User: The target is the DUF1871 domain-containing protein from Paenibacillus.
Target sequence: MDKNLNEIKEIINEWNPIKIEPLLDDEYTVEVQLINDYLQKHEDITFSDLGEKINDIFDNKFKGYFIKTEESFYIAKKILKTK
The starting binder is an antibody Fv, numbered sequentially along each chain: VH: QVQLQESGPGLVKPSETLSLTCTVSGGSDVNGNYIWGWIRQPPGKGLEWIGSIYNIGRTLYNPSLKSRVTISVDTSKNQFSLKMNSMTAADTAVYYCARLGALPGSSSDSDSDGDDDYWGQGTLVTVSS VL: QSALTQPPSVSGAPGQRVAISCTGSSAFTDDDLVVHWYQQLPRTAPKLLIYGDDTRPSGVPDRFSGSQSGTSASLVITGLQPEDEADYFCQSLILSLTAKVFGTGTKVTVL

Here is the predicted structure of the unmutated complex.
Amino acid sequence: MDKNLNEIKEIINEWNPIKIEPLLDDEYTVEVQLINDYLQKHEDITFSDLGEKINDIFDNKFKGYFIKTEESFYIAKKILKTK
Amino acid sequence: QVQLQESGPGLVKPSETLSLTCTVSGGSDVNGNYIWGWIRQPPGKGLEWIGSIYNIGRTLYNPSLKSRVTISVDTSKNQFSLKMNSMTAADTAVYYCARLGALPGSSSDSDSDGDDDYWGQGTLVTVSS
Amino acid sequence: QSALTQPPSVSGAPGQRVAISCTGSSAFTDDDLVVHWYQQLPRTAPKLLIYGDDTRPSGVPDRFSGSQSGTSASLVITGLQPEDEADYFCQSLILSLTAKVFGTGTKVTVL
Repeated sequence: MDKNLNEIKEIINEWNPIKIEPLLDDEYTVEVQLINDYLQKHEDITFSDLGEKINDIFDNKFKGYFIKTEESFYIAKKILKTK
Repeated sequence: QVQLQESGPGLVKPSETLSLTCTVSGGSDVNGNYIWGWIRQPPGKGLEWIGSIYNIGRTLYNPSLKSRVTISVDTSKNQFSLKMNSMTAADTAVYYCARLGALPGSSSDSDSDGDDDYWGQGTLVTVSS
Repeated sequence: QSALTQPPSVSGAPGQRVAISCTGSSAFTDDDLVVHWYQQLPRTAPKLLIYGDDTRPSGVPDRFSGSQSGTSASLVITGLQPEDEADYFCQSLILSLTAKVFGTGTKVTVL
């Protein structure tokens, strides 16, 4: 579990969708945990479904600063490849 | 149902600036959490994304066009617009405006099908002397 | 853009199967290729047909299907019908540039 959580964190931090500068290593901890929790509950998730969930997580947290885009689908595909 | 309509000149002289406006109607707010885009298609050729503007005024442009393109929003008229400088014959195309919220989760649950695009019918712009 | 390459044309008789390829340039990697497909009927605006490689929006018949592997994607039309005669475009994002790219386009002809 900790290996997967760290890999998700690295992908999300590299993406930095809010464009925070400087980005603290723990800035997206809540979002990373929510993504990991969702993956644990849905073993056969598609990257499209995960991408939608990622968009929802960030939109709920960062309303007014986050824009739902197709970028999340690319991020989801990267995350699923680490499993 | 959301409707988009392009308006602007059909003929532009070389070196001049194209100005097009997209009017959004049917209950969608241009200031909503959507992606508003401009796409063009030269006659008999493929589609080219020009750029997009987002609900917070963030713009993204095709890198090959970025130096001469500006996209803006007029919330009072529920419109977004395209300006393209230094037009040449190579810029002759059908110009489309669109709401590009085609991916699930790109709009609010109460507003629409998240898996549909909405496109205008397109307007031909010819660049000729 | 030329970053996504498609065959210029494919054809089939009614009822047959056709496939359209979409191949990403070096601007894409296996991890980055996410492909959407658009249908453009004559004299109309494009319509989203497949998103996220293989998902059909509501109202799109199940004879249209998509897949993605490696640096390529494919749109398959089974049970080809006369109304399927159109131009088909793949579309993806070059993530490092945040740039939408359409494929070169494929004309489907129904014989």
Structures and binding outcomes alike come from computation here; nothing has been measured. Round one changes CDR-H3. True or false: with heavy-chain Pro104Ala, the binder no longer binds the target as well as the incumbent, here the starting design.

Model: False; it is predicted to bind about as well, and the incumbent stays. Pro104 only grazes target Glu52. Ala104 does the same, with light contact to target Asn55 and Phe73 as well. Trading one small side chain for another at the edge of the contact probably changes little.

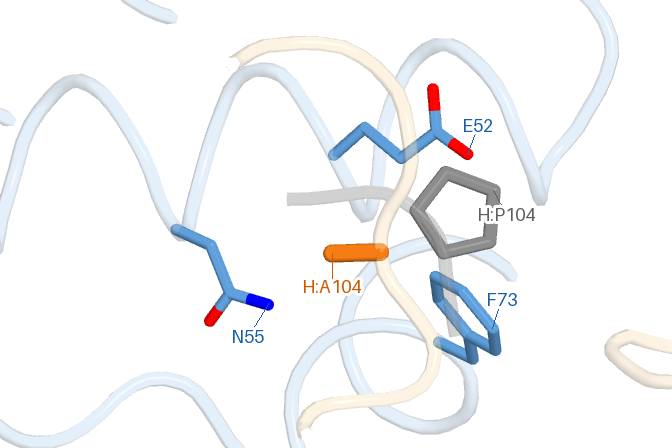
Close-up of heavy-chain Pro104Ala, with the old side chain gray, the new one orange, and target Glu52, Asn55 and Phe73 in blue. The close-ups each come from a single predicted structure, whose polar contacts are dashed; the description keeps to bonds found in a majority of the models.

User: Next, CDR-H2. How does the heavy-chain Arg58Lys variant compare with the incumbent in its affinity for the target?

Model: It matches the incumbent closely in predicted affinity, so nothing is carried forward. Arg58 sits near target Lys19, a pairing of like charges. Lys58 rests against target Ile67 instead, and the whole pose shifts, gaining some contacts and losing others. The substitution keeps the positive charge, which may be why it brings no clear benefit.

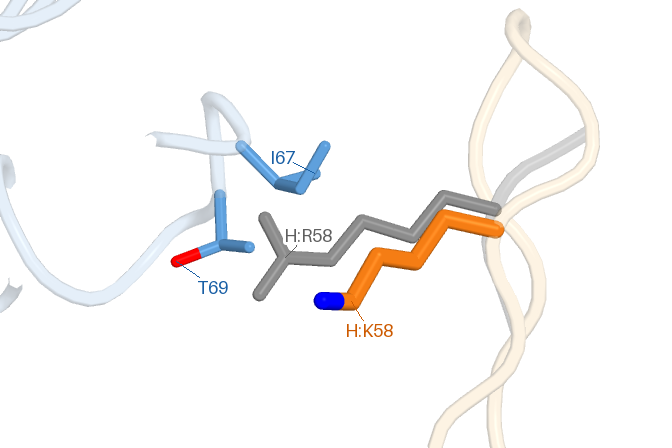
Close-up of heavy-chain Arg58Lys, with the old binder laid onto the new pose and target Ile67 and Thr69 drawn.

User: The third round combines three light-chain substitutions: Asp30Trp and Val34Phe in CDR-L1, and Asp53Glu in CDR-L2. Is the interaction with the target likely to be reinforced?

Model: No, it is likely to be badly undermined; the prediction is far worse, and the incumbent stays. In the incumbent, Asp30 makes a backbone hydrogen bond to target Lys81. Val34 lies against target Phe47, Phe73 and Tyr74, with a backbone hydrogen bond to Tyr74. Asp53 forms a salt bridge with target Lys77. The variant has no reliable predicted placement. Phe may be too bulky at position 34, but the three changes cannot be separated.

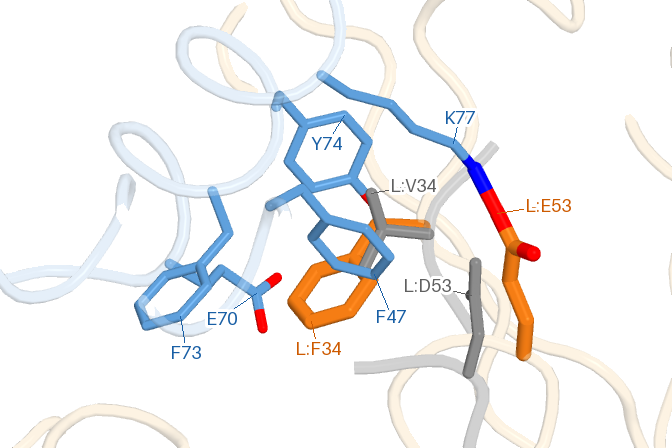
Close-up of light-chain Val34Phe and Asp53Glu, with target Phe47, Glu70, Phe73, Tyr74 and Lys77 drawn.

User: Back to CDR-H3. Would heavy-chain Leu103Gly make the binder better?

Model: Probably not; its predicted binding looks unchanged, and the incumbent stays. Leu103 touches target Glu70 and Phe73, while Gly103, having no side chain, keeps no steady contact. The leucine therefore seems to contribute little in this design.

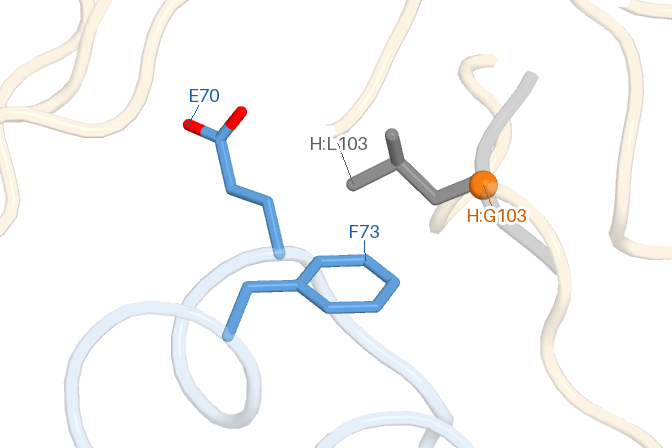
Close-up of heavy-chain Leu103Gly, with target Glu70 and Phe73 drawn.

User: Round five joins heavy-chain Asn55Ser in CDR-H2, heavy-chain Ser107Arg in CDR-H3 and light-chain Val34Ala in CDR-L1. True or false: with these, the binder no longer binds the target as well as the incumbent.

Model: True; it is predicted to bind less well, so none is kept. Asn55 and Ser107 have only marginal contact, with target Ile67 and Lys68 respectively. Val34 is the one well buried against target Phe47, Phe73 and Tyr74. Shrinking it to alanine plausibly costs apolar contact, but the variant's pose is unreliable and the bundle does not isolate a cause.

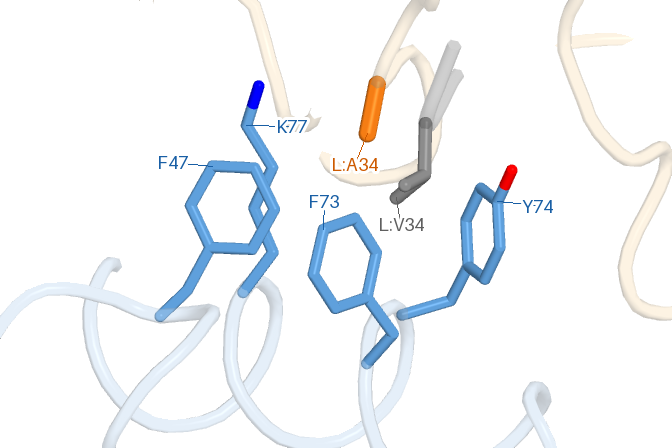
Close-up of light-chain Val34Ala, with target Phe47, Phe73, Tyr74 and Lys77 drawn.

User: In CDR-L3, how does the light-chain Leu93Phe variant compare with the incumbent in affinity?

Model: It is predicted to be on a par, and the incumbent stays. Leu93 contacts target Glu70, Glu71 and Tyr74, and its backbone hydrogen-bonds to Tyr74. Phe93 keeps all of this except the Glu70 contact. Both side chains are large and apolar, which may explain the tolerance.

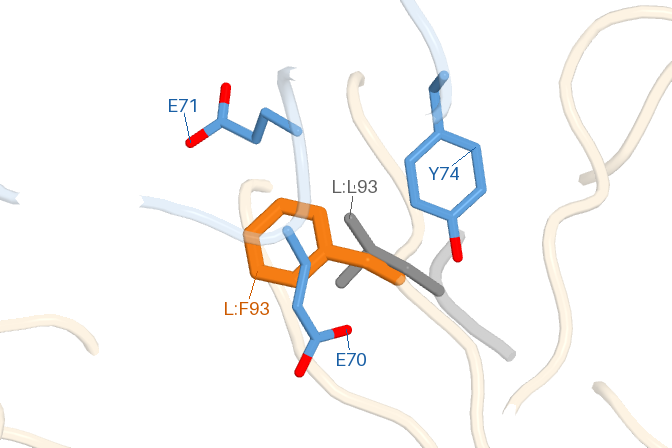
Close-up of light-chain Leu93Phe, with target Glu70, Glu71 and Tyr74 drawn.

User: Position 34 of CDR-L1 again, now alone. Is the interaction likely to be reinforced by light-chain Val34Ile?

Model: Yes, likely reinforced; the variant is predicted to bind better and becomes the incumbent. Ile34 keeps the contacts with target Phe47, Phe73 and Tyr74 and the backbone hydrogen bond to Tyr74, and it also reaches Lys77. One extra carbon seems to fill this mostly apolar site more fully.

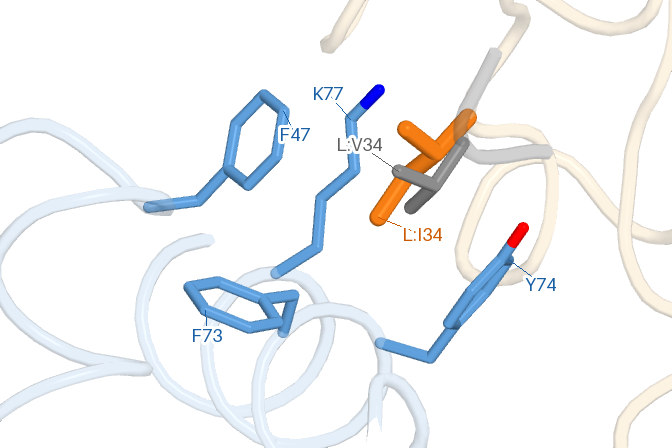
Close-up of light-chain Val34Ile, with target Phe47, Phe73, Tyr74 and Lys77 drawn.

User: Starting from that design, would light-chain Asp31Thr and Ile34Asp in CDR-L1, together with Thr98Ser in CDR-L3, make the binder better?

Model: Probably not; it looks far worse in the prediction, and the Ile34 design remains the incumbent. There, Asp31 forms a salt bridge with target Lys81, Ile34 sits among the aromatics, and Thr98 hydrogen-bonds to target Glu71. The variant has no dependable pose. Losing a charge that suits lysine and placing one among apolar groups are both plausible harms, though neither is isolated.

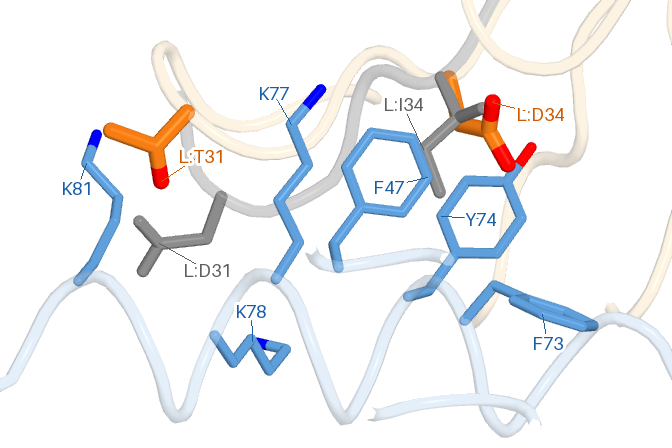
Close-up of light-chain Ile34Asp and Asp31Thr, with the variant laid onto the earlier design's pose and target Phe47, Phe73, Tyr74, Lys77, Lys78 and Lys81 drawn.

User: Round nine takes heavy-chain Leu103Tyr in CDR-H3 with light-chain Ser92Asp and Leu93Arg in CDR-L3. True or false: the binder no longer binds as well as the incumbent.

Model: True; predicted binding is far worse, and all three are dropped. In the incumbent, heavy-chain Leu103 touches target Phe73. Light-chain Ser92 hydrogen-bonds to target Tyr74, which Leu93 also contacts. The new pose is unreliable. Two charged side chains replacing neutral ones near Tyr74 may be at fault, but the tyrosine cannot be ruled out.

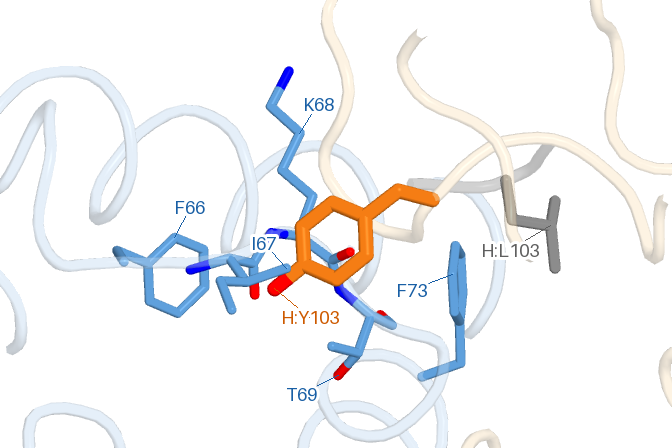
Close-up of heavy-chain Leu103Tyr, with the variant laid onto the earlier design's pose and target Phe66, Ile67, Lys68, Thr69 and Phe73 drawn.

User: How does the light-chain Asp32Glu variant, in CDR-L1, compare with the incumbent in affinity?

Model: It is predicted to outperform the incumbent and takes its place. Asp32 forms a salt bridge with target Lys78. Glu32 forms one with Lys81 instead, while lying along Lys77, Lys78 and Lys81. The charge is the same, so the longer side chain's reach across this lysine cluster is the likely advantage.

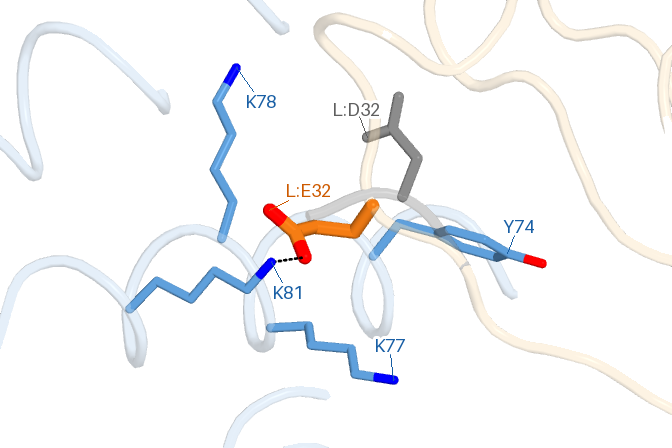
Close-up of light-chain Asp32Glu, with target Tyr74, Lys77, Lys78 and Lys81 drawn.

User: With Ile34 and Glu32 both in place, is the interaction likely to be reinforced by light-chain Asp53Leu in CDR-L2?

Model: No, likely undermined; it is predicted to bind less well, and the incumbent stays. Asp53 holds a salt bridge with target Lys77. Leu53 rests against target Phe47 instead, and Glu32 loses its contacts with Lys81. The new apolar contact apparently does not repay the lost charge pairing.

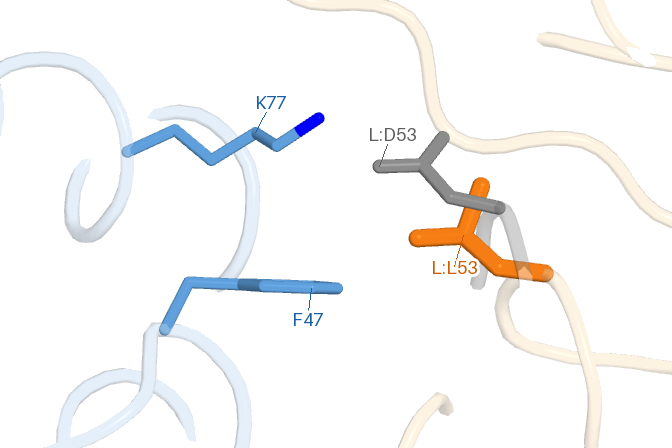
Close-up of light-chain Asp53Leu, with target Phe47 and Lys77 drawn.

User: Would light-chain Leu95Asn, in CDR-L3, make the binder better?

Model: Probably not; it looks worse in the prediction and is not kept. Leu95 lies against target Glu71 and Ile75. Asn95 holds no steady contact, and the pose shifts. Some new contacts form elsewhere, but a polar side chain is likely a poorer partner for Ile75.

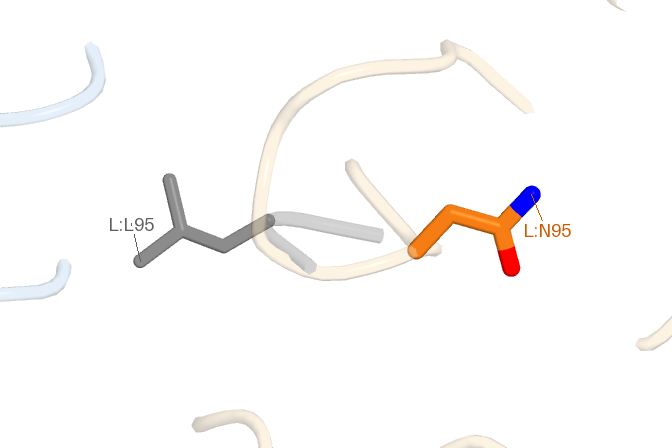
Close-up of light-chain Leu95Asn, with the old binder laid onto the new pose and no target residue close enough to be drawn.

User: The next round groups heavy-chain Ile35Leu in CDR-H1, heavy-chain Ala102Ser in CDR-H3 and light-chain Thr55Glu in CDR-L2. True or false: the binder no longer binds as well as the incumbent.

Model: False; it is predicted to bind better, and all three substitutions are carried forward. None of these positions has steady contact with the target before or after. Elsewhere, heavy-chain Tyr54 gains a hydrogen bond to target Thr69 and Leu103 gains contact with Glu70, while Arg58 loses Ile67. The contacts do not explain the gain clearly, and no single substitution can claim it.

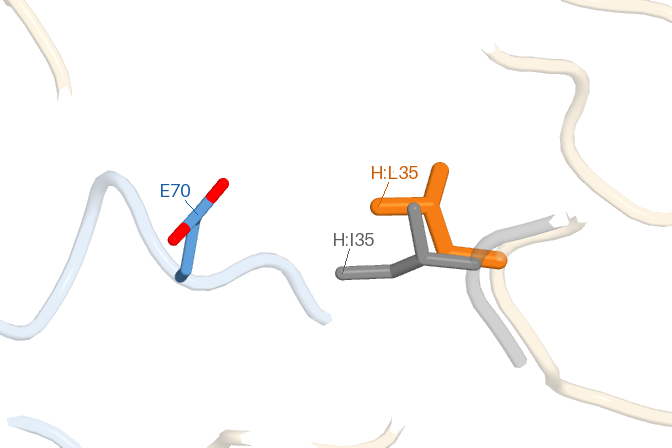
Close-up of heavy-chain Ile35Leu, with target Glu70 drawn.

User: In this new incumbent, how does changing CDR-L1 back with light-chain Glu32Asp compare in affinity?

Model: It is predicted to fall short, so Glu32 stays. Asp32 returns to a salt bridge with target Lys78 but gives up the broader contact with Lys77, Lys78 and Lys81. This mirrors the earlier result in the opposite direction, again suggesting that length matters here as well as charge.

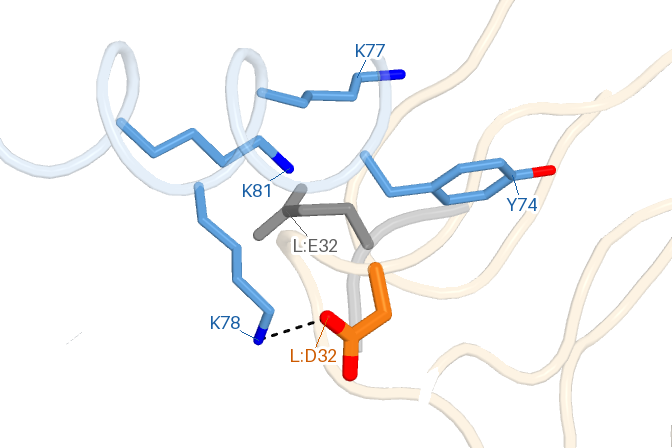
Close-up of light-chain Glu32Asp, with target Tyr74, Lys77, Lys78 and Lys81 drawn.

User: Is the interaction likely to be reinforced by light-chain Ser92Glu in CDR-L3?

Model: No, likely undermined; predicted binding is worse, and the incumbent stays. Ser92 hydrogen-bonds to target Tyr74. Glu92 has only slight contact with that tyrosine and no longer makes the bond. The larger, charged side chain seems to suit this spot less than a small polar one.

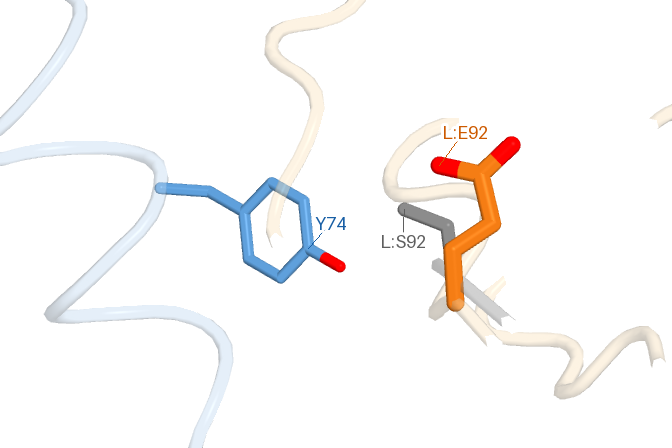
Close-up of light-chain Ser92Glu, with target Tyr74 drawn.

User: Would heavy-chain Tyr34His in CDR-H1, with Leu103Arg and Asp117Glu in CDR-H3, make the binder better?

Model: Probably not; predicted binding looks unchanged, and the incumbent stays. Leu103 touches target Thr69, Glu70 and Phe73. Arg103 keeps Phe73 and adds a salt bridge with target Glu52. Positions 34 and 117 have no steady contact either way. The new charge pairing may simply offset the contacts lost.

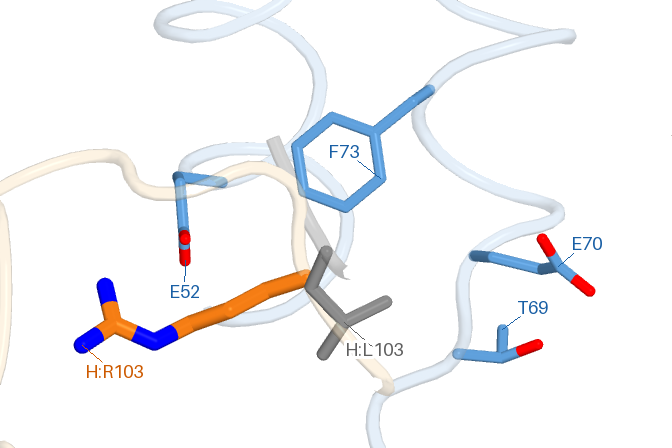
Close-up of heavy-chain Leu103Arg, with target Glu52, Thr69, Glu70 and Phe73 drawn.

User: Which design finishes best, and what does this target want from a binder?

Model: The best is the incumbent carrying light-chain Val34Ile, Asp32Glu and Thr55Glu with heavy-chain Ile35Leu and Ala102Ser. It is predicted to bind far better than the start.
Final design: VH: QVQLQESGPGLVKPSETLSLTCTVSGGSDVNGNYLWGWIRQPPGKGLEWIGSIYNIGRTLYNPSLKSRVTISVDTSKNQFSLKMNSMTAADTAVYYCARLGSLPGSSSDSDSDGDDDYWGQGTLVTVSS VL: QSALTQPPSVSGAPGQRVAISCTGSSAFTDDELIVHWYQQLPRTAPKLLIYGDDERPSGVPDRFSGSQSGTSASLVITGLQPEDEADYFCQSLILSLTAKVFGTGTKVTVL

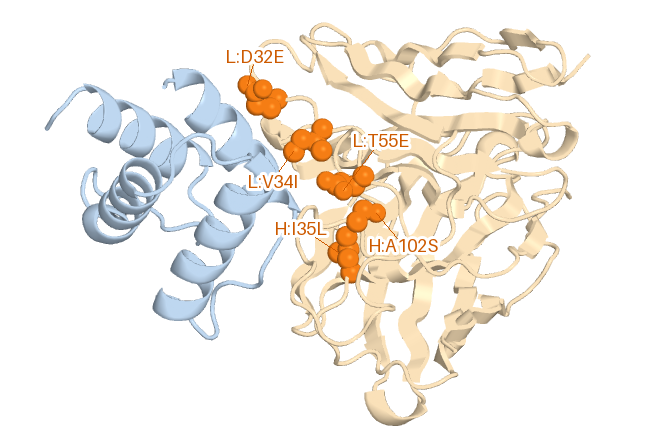
The whole final complex, with the target pale blue, the binder pale orange, and side chains that differ from the start shown as orange spheres.

The predictions favor a light chain that does most of the work. At position 34, facing target Phe47, Phe73 and Tyr74, they favor isoleucine over valine. Alanine, phenylalanine and aspartate there appeared only in bundles that did worse, so those warnings are tentative.

Around target Lys77, Lys78 and Lys81, acidic side chains suit the surface. Glutamate beats aspartate at light-chain 32 in both directions, and Asp53 is better kept than replaced by leucine. Acid is not welcome everywhere, though: beside Tyr74, Ser92 is preferred to glutamate. Leu95 should stay apolar. Position 93 accepts leucine or phenylalanine, while arginine appeared only in a failing bundle.

The heavy chain looks more forgiving. Pro104Ala, Arg58Lys and Leu103Gly each left predicted binding about the same, so these positions offer little evidence of a strong demand. The helpful trio of heavy-chain Leu35 and Ser102 with light-chain Glu55 is best treated as a unit until its members are tested apart.